Designing a nanobody against a DUF2188 domain-containing protein

The target was a DUF2188 domain-containing protein, possibly just one domain of it, with this sequence: MKKKLDDVWTVVYKDHDEEPMAFSYYSKTDAEIAKQTIEKSNGTQLVNEKEEVVGHIHLDWVYLIQGRLIKTD

The binder was a 126-residue nanobody, which began as: QVQLVESGGGLVQAGGSLRLSCAASGNTFPITTMGWYRQTPGSQRELVATIDYEGGKYAGNTNYVDSVKGRFTISGDNAKNTVYLQMSSLKPEDTAVYYCNLKIYLPGSEYALQYWGQGTQVTVSS

Backbone model:
């Protein structure tokens, strides 16, 4: 009998000049909220940890995908 | 688009109190920081107070600039999507435009999305 895997919901997005980024939630609802927040943020100011403006987000795409978390020793 | 609207500013005598409100509209990310900054003409905006949003509510970690500790209190009302700054024992030095600020932290990144309100004037007279 196979061990049950944890479902995760991954938001993947591409800011135009950056590498794609991804993050995952156990909650589909939380992931949906995060996806919508990022989708609606195009053109919004970005700041670094020093609170310096580094640019504005320019989204190429945003996706929500279902995944499985595989636990290893 | 997230929009922030400040209210509650005005004119008050030294030693008095004011309560600022900042209502957020639009969708917000589950991990955020809201706060208040203030600015006088010719100066950069100064952090006043912040409050973290985590686990579905504004609670937990707060931070204050030293000059307002013990006099100002930041709090949130999740049902109204609103953050408050209770200002007490006001001094003429607290006179400034107060701006609400929202940072939405992108997981796995050093960057945050930043939003500003349009500001509310606070004037403390002698």
């Amino acid at each position: 009998m196979k061990k049950k895997l944890d479902d995760v919901w991954t938001v993947v997005y591409k800011d135009h000049d950056e590498e794609p980024m991804a993050f995952s939630y156990y909650s589909k609802t939380d992931a949906e909220i995060a996806k919508q927040t990022i989708e609606k943020s195009n053109g919004t100011q970005l700041v670094n940890e020093k609170e310096e403006v580094v640019g504005h987000i320019h989204l190429d795409w945003v996706y929500l995908i279902q995944g499985r978390l595989i636990k290893t020793d | 688009q997230v929009q922030l609207v400040e209210s509650g500013g005005g004119l008050v005598q030294a030693g008095g109190s004011l309560r600022l409100s900042c209502a957020a509209s639009g969708n917000t990310f589950p991990i955020t920081t809201m706060g208040w900054y203030r600015q006088t003409p010719g100066s950069q905006r100064e952090l006043v107070a912040t409050i973290d949003y985590e686990g579905g509510k504004y609670a937990g970690n707060t931070n204050y600039v030293d000059s307002v500790k013990g006099r100002f209190t930041i709090s949130g009302d999740n049902a109204k999507n609103t953050v408050y700054l209770q200002m007490s024992s006001l001094k003429p030095e607290d006179t400034a435009v107060y701006y609400c600020n929202l940072k939405i932290y992108l997981p796995g990144s050093e960057y945050a999305l930043q939003y500003w309100g349009q500001g509310t004037q606070v004037t403390v007279s002698s």

The site on the target comprised a helix running through D30 to S41, strand residues including F23, Y25 and T44 to V47, and the loop residues N48 and E51. Numbering is sequential along each chain and follows no antibody scheme. Nothing was measured: the structures were computed, and the effect of each sequence change was inferred from a model's assessment of the interface.

The starting binder met the site mainly through CDR3, helped by F29 in CDR1 and a hydrogen bond from framework Y37 to target E51. Each step mutated the best binder so far, called the parent.

The first step changed N to L at position 27 in CDR1 and K to H at position 103 in CDR3. Frankly, the prediction looked like a step backward. Binder K103 had formed a salt bridge with target E51. Histidine, shorter and mostly uncharged, still lay against target V47 and E51 but lost the bridge, a plausible cause. L27 also gave up a faint contact with target T37.

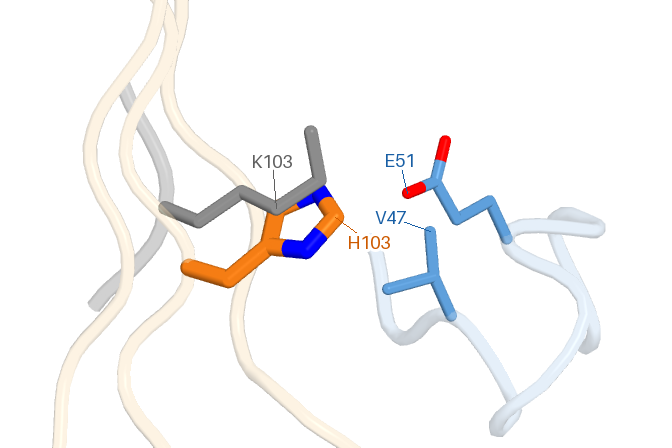
K to H at position 103 beside target V47 and E51, with the old side chain gray, the new one orange and target residues blue. Dashes in these pictures mark polar contacts in a single prediction; the discussion ignores those that don't recur across predictions.

Next came G to D at position 108 and L to I at position 113, both in CDR3, which weakened predicted binding. Binder L113 had rested on target S41, T44, L46 and I57. Isoleucine, which branches closer to the backbone, reached only S41 and T44. That may have mattered in this pose, though D108 also brought a charge near target M21 and A22.

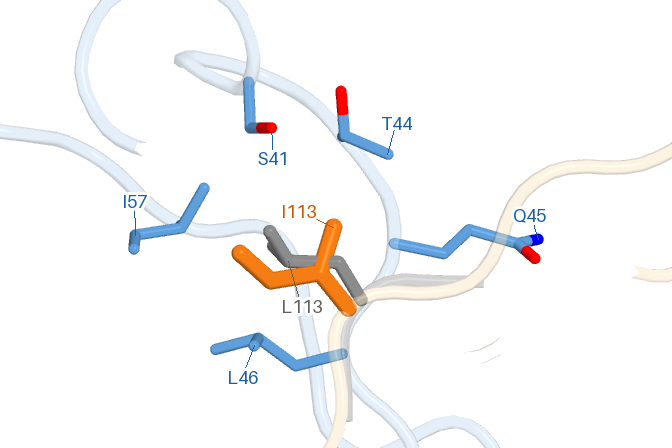
L to I at position 113, with target S41, T44, L46 and I57.

A variant with F to W at position 29 and G to A at position 108 was compared with the parent, and its computed binding was judged about equivalent. Tryptophan kept the phenylalanine's contacts with target F23, A34 and T37 and added I38, while A108 only grazed the target. The larger ring apparently fitted without benefit, and the parent stayed.

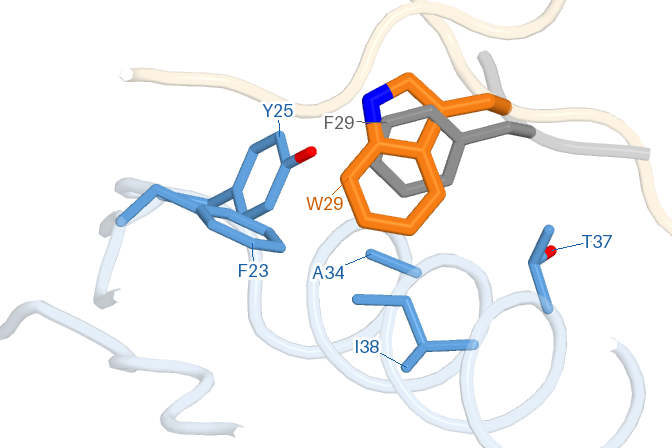
F to W at position 29, with target F23, A34, T37 and I38.

With L to W at position 113 and Y to S at position 115, predicted affinity went down sharply. No reliable arrangement of the complex emerged. Both original binder residues had leaned on target T44, so crowding by tryptophan and loss of the tyrosine ring were both possible causes.

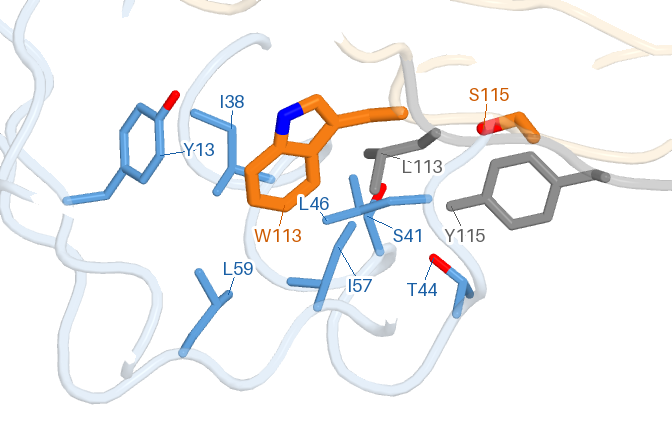
L to W at position 113 and Y to S at position 115, near target S41, T44 and L46.

Carrying F to T at position 29, P to L at position 30, K to A at position 103 and G to H at position 108, the modelled complex appeared far less stable than the parent's. The binder could not be placed with confidence. It had lost both the ring facing target F23 and the charge facing target E51, and either loss might have contributed.

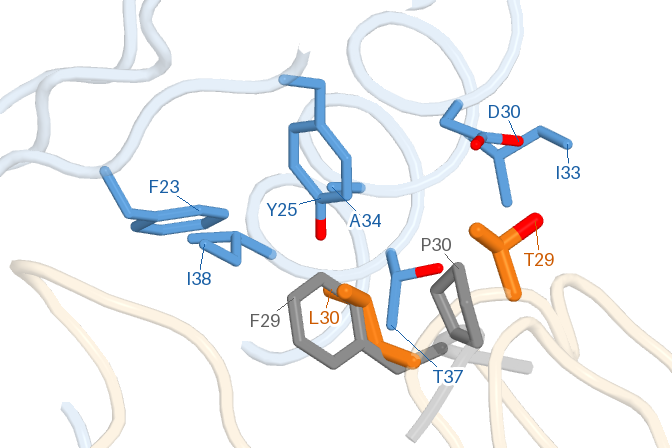
F to T at position 29 and P to L at position 30, laid onto the earlier pose near target F23, D30 and T37.

One would expect the next variant, F to D at position 29 with Y to H at position 111, to bind much more weakly than the parent. Binder H111 preserved the tyrosine's contacts with target L46, N48 and V54 and added V47. Binder D29, however, traded nonpolar packing for a negative charge close to target D30, making it the likelier culprit.

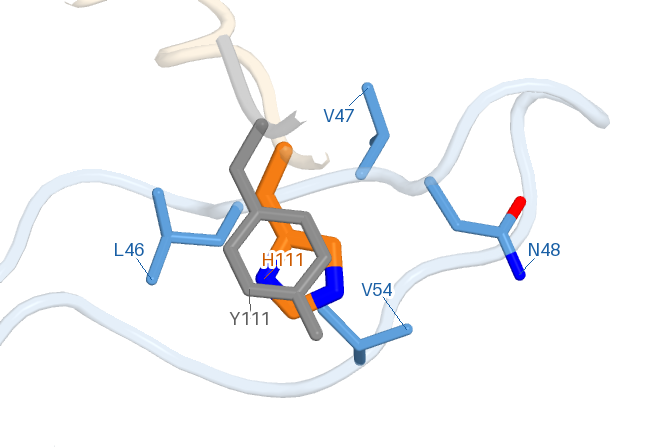
Y to H at position 111, with target L46, V47, N48 and V54.

The following step changed L to N at position 106, P to W at position 107, S to F at position 109 and E to N at position 110. In the model, this looked like a major setback, and no dependable pose was found. Binder L106 and P107 had covered target I38 and F23. A polar amide and a bulky ring in place of a rigid proline may have suited that greasy surface poorly.

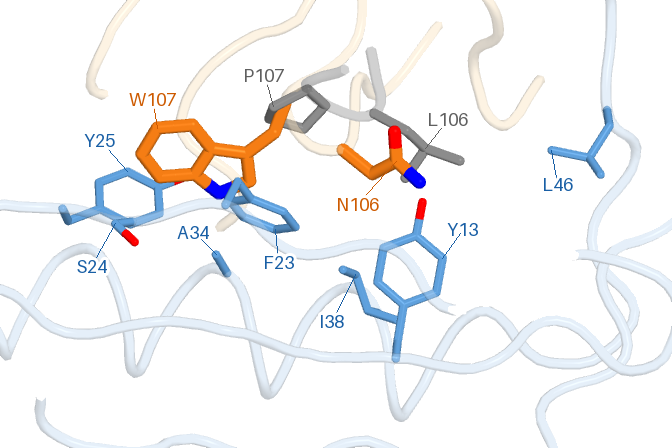
P to W at position 107 and L to N at position 106, laid onto the earlier pose near target F23 and I38.

Changing G to I at position 108 and Y to W at position 111 greatly weakened predicted binding. Binder I108 gained contacts with target Y13, F23, I38 and I57, while W111 kept N48 and V54 but left L46. The contacts did not readily explain so large a drop.

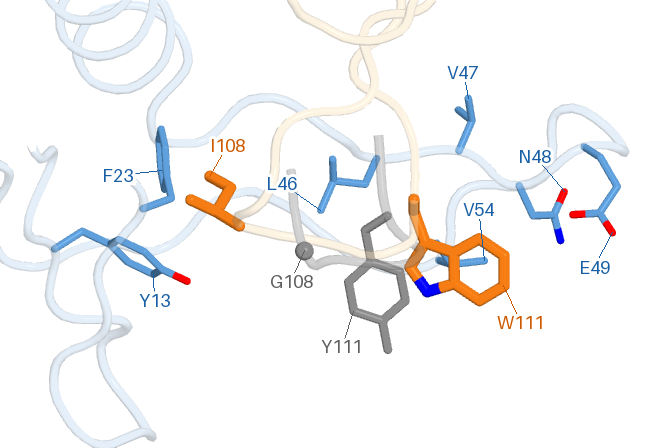
Y to W at position 111 and G to I at position 108, with target Y13, F23, L46, N48 and V54.

The next variant combined N to A at position 27, P to H at position 30, T to Y at position 32 and, in CDR2, D to E at position 52. Its computed binding was judged better, and it became the parent. Where proline had made no lasting contact, binder H30 lay against target Y25 and D30 and hydrogen bonded to D30, a natural partner for a histidine donor. Binder A27 settled onto target T37, and binder Y115 gained a hydrogen bond to target S41. Y32 and E52 stayed clear of the target. The histidine was an attractive explanation, but it was not tested alone.

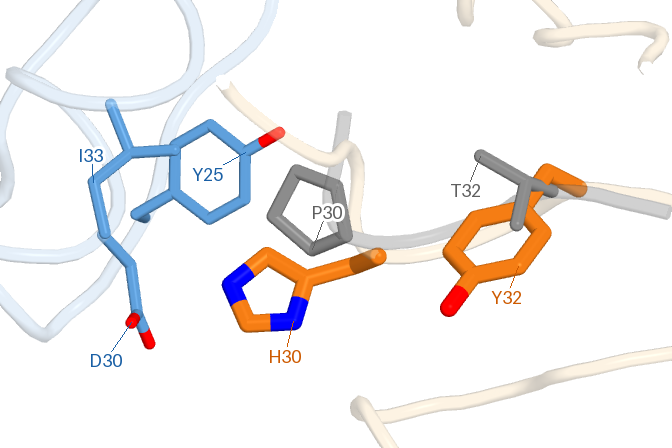
P to H at position 30 and T to Y at position 32, with target Y25, D30 and I33.

For L to M at position 106 with L to F at position 113, predicted affinity fell steeply. Binder M106 added target F23 to its contact with I38, and F113 held target S41, L46 and I57 but lost T44. Binder F29, meanwhile, came away from target F23 and A34. The bulkier CDR3 may have unsettled CDR1, though the contacts left the size of the loss unexplained.

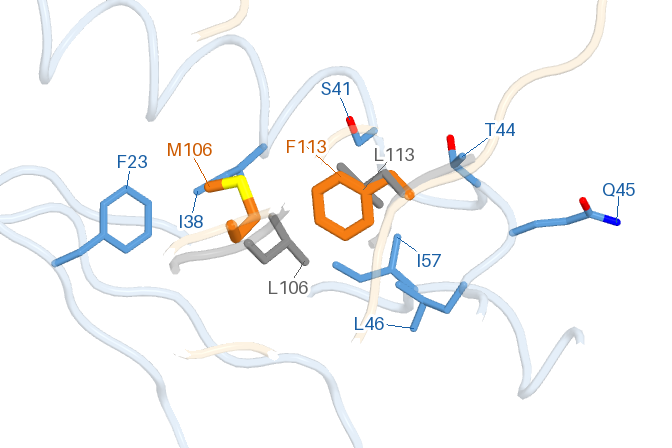
L to F at position 113 and L to M at position 106, with target F23, I38, S41, T44, L46 and I57.

Carrying I to R at position 31 and L to F at position 113, the modelled complex appeared more stable than the parent's, and both mutations were kept. This time the pose shifted. Binder F113 lay across target T37, K40, S41 and T44, where a flat ring could cover threonine methyl groups and the lysine's hydrocarbon stem. Binder L106 took over target L46, and H30 gained target I33 and A34, while A27 left T37 and F29 left F23 and A34. R31 made no lasting contact, so any effect it had was probably indirect. The same phenylalanine had thus fared differently with different companions.

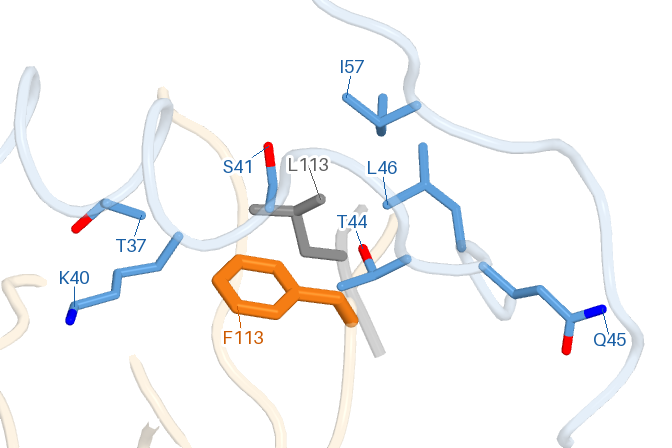
L to F at position 113, with target T37, K40, S41 and T44.

With T to F at position 28, K to R at position 103, P to F at position 107 and Q to N at position 114, one would expect far weaker binding. The model found no convincing placement. Arginine preserved the charge that had paired with target E51, but not the shape, and phenylalanine replaced a proline now nestled against target F23 and I38. The blame could not be divided.

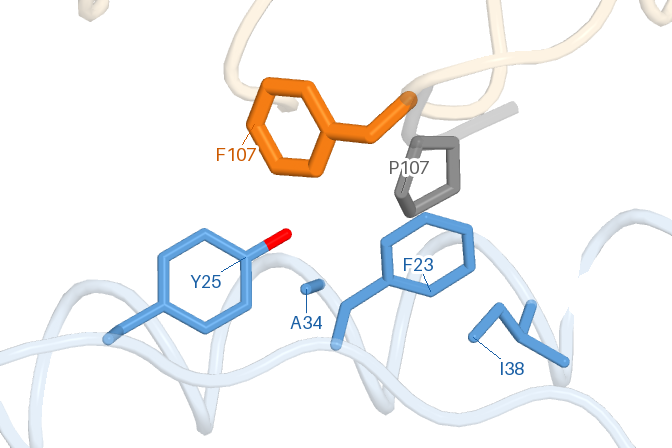
P to F at position 107, laid onto the earlier pose near target F23 and I38.

The mutant with H to N at position 30 and Y to K at position 111 honestly looked like a wash in the prediction, and was not kept. Binder N30 retained the hydrogen bond to the backbone of target D30 and the contact with I33. Binder K111 still lay along target L46 and V54, presumably using its long aliphatic stem. Neither position seemed to require a ring.

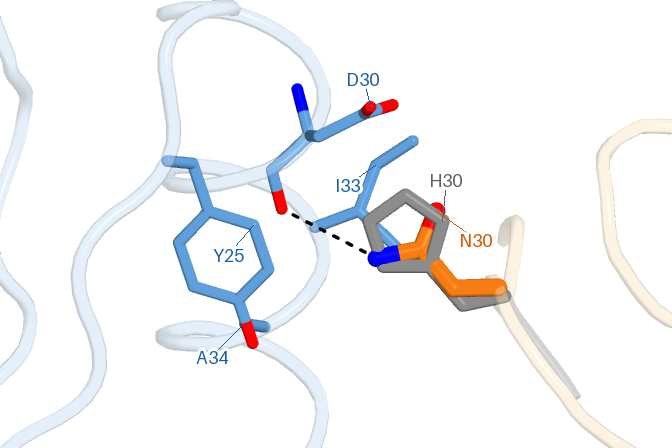
H to N at position 30, with target D30, I33 and A34.

Mutating A to G at position 112 and F to Y at position 113 severely weakened predicted binding, leaving no trustworthy pose. The backbone of binder A112 had hydrogen bonded to that of target V47. Glycine can make that bond too, but may have loosened the loop, while tyrosine added a hydroxyl that the target helix may not have accommodated.

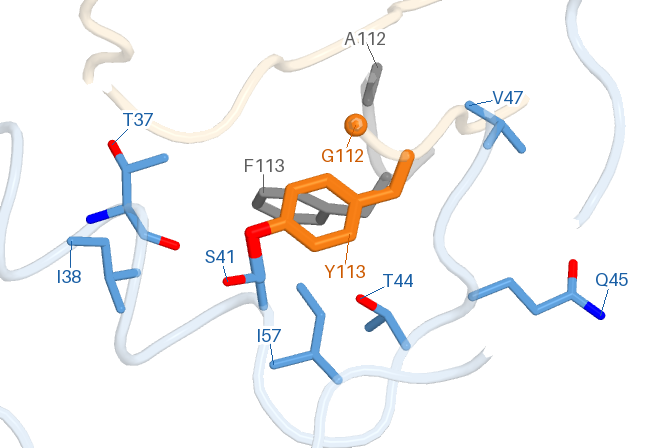
F to Y at position 113 and A to G at position 112, with target T37, S41, T44 and V47.

Set against the parent, K to S at position 103 with P to A at position 107 was judged far worse in computed binding. The docking was again uncertain. Serine could not form the salt bridge to target E51, and alanine offered less surface and rigidity against target F23 and I38, so either could have been responsible.

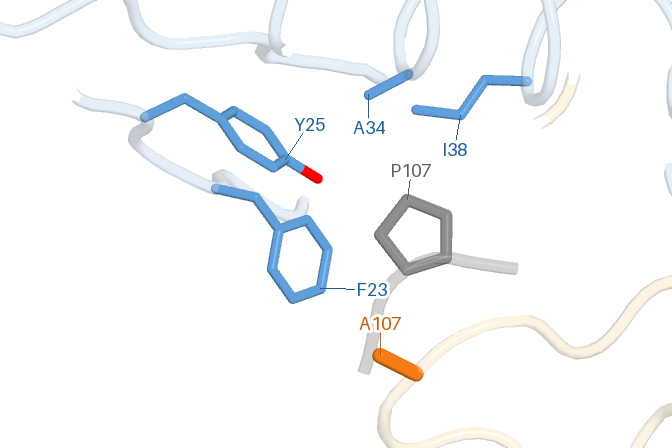
P to A at position 107, laid onto the earlier pose near target F23 and I38.

For T to S at position 28, H to F at position 30, K to G at position 57 and Q to D at position 114, predicted affinity dropped a long way. Binder F30 touched target I33 but could not hydrogen bond to D30, and binder P107 and F113 lost target I38 and K40 respectively. S28 only brushed the target, and G57 stayed away. Binder D114 gained hydrogen bonds to target T44 and Q45, which apparently did not compensate.

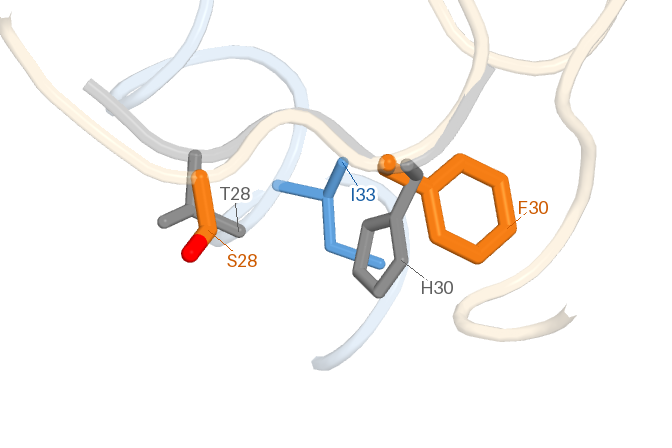
H to F at position 30 and T to S at position 28 near target I33, with the old binder laid onto the new pose.

Carrying F to Y at position 113 and Q to W at position 114, the modelled complex appeared much less stable, with no well-defined pose. Binder Q114 had only skimmed target V47 and E51, and tryptophan may have been too large there. Suspicion also fell on Y113, now seen in two poor variants, though never alone.

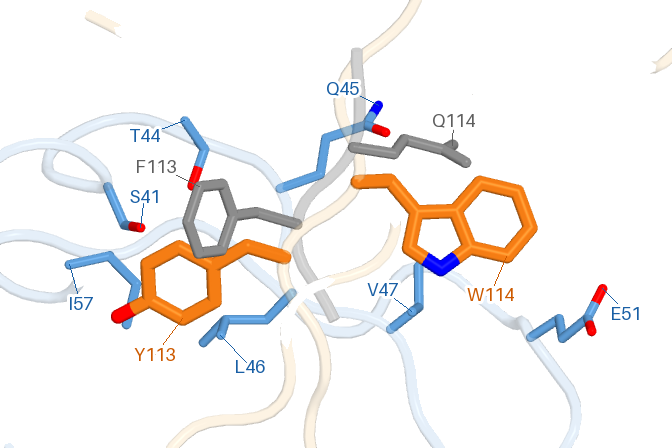
F to Y at position 113 and Q to W at position 114, with target S41, T44, V47 and E51.

The next step changed H to S at position 30, I to V at position 104, L to V at position 106 and Y to W at position 111. One would expect this variant to bind far more weakly. The pose moved, short S30 lost hold of the target helix, and V106 swapped target L46 for F23, while binder P107 left F23 and I38 for Y25. Binder V104 met target T37, and W111 added target M21 and a hydrogen bond to E49, but these gains seemingly counted for less.

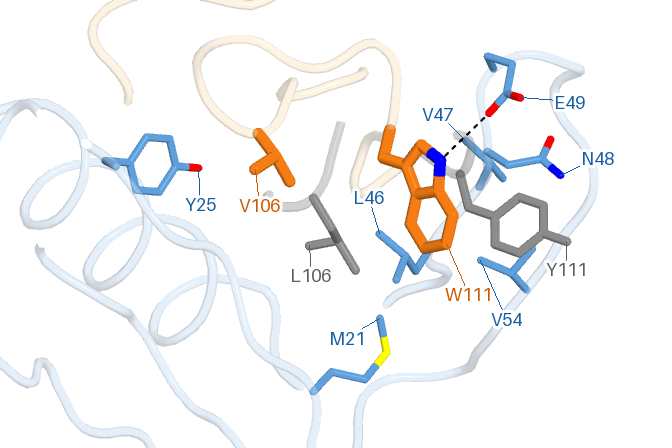
Y to W at position 111 and L to V at position 106, with target M21, Y25, L46, E49 and V54.

Then came G to D at position 26 and L to M at position 106. In the model, this looked like an improvement, and both were kept. Glycine had barely reached target K40, whereas binder D26 formed a salt bridge with it and a hydrogen bond to target Q36. The longer, flexible M106 kept target L46 and extended to I38 and S41. Either could have helped, and methionine's earlier poor showing suggested that its value depended on the pose.

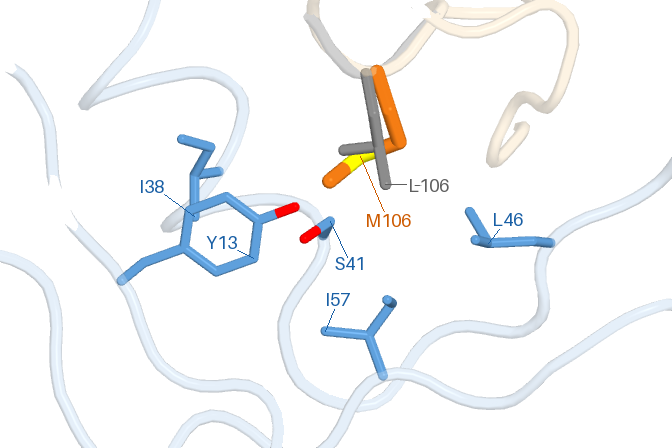
L to M at position 106, with target I38, S41 and L46.

That variant was the best overall, with a confidently modelled interface and far better predicted binding than the start. It had gained D26, A27, H30, R31, Y32, E52, M106 and F113, and read: QVQLVESGGGLVQAGGSLRLSCAASDATFHRYTMGWYRQTPGSQRELVATIEYEGGKYAGNTNYVDSVKGRFTISGDNAKNTVYLQMSSLKPEDTAVYYCNLKIYMPGSEYAFQYWGQGTQVTVSS

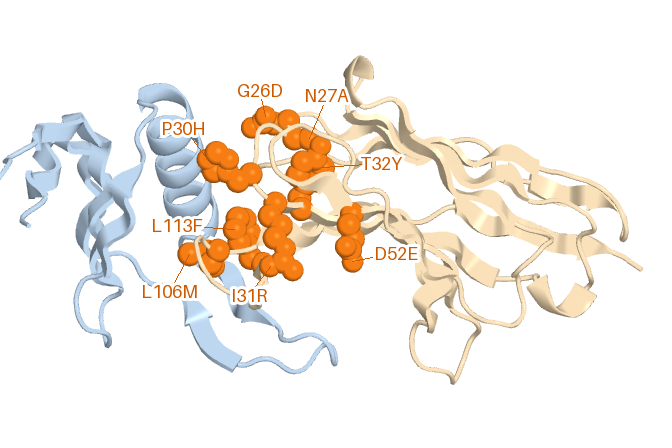
The whole final complex, with the target pale blue, the binder pale orange and the side chains that differ from the start as orange spheres.

The predictions favored a nonpolar CDR3 core flanked by polar anchors, although mutations always came in groups and individual credit remained an inference. In the core, they favored binder M106 over target I38, S41 and L46, P107 against target F23 and I38, and F113 across target T37, K40, S41 and T44. Binder position 111 suited tyrosine, or apparently lysine, along target L46 and V54, with the backbone of A112 bonded to target V47. At the edges, they favored K103 and Y37 facing target E51, an acid at binder position 26 facing target K40 and Q36, and histidine or asparagine at binder position 30 bonding to the backbone of target D30.

The predictions disfavored variants that replaced binder K103 or P107, put an acid at position 29 near target D30, shortened position 106, or placed tryptophan at 111 or tyrosine or tryptophan at 113. Extra contacts alone did not ensure better predicted binding, and the value of a side chain appeared to depend on the mutations around it.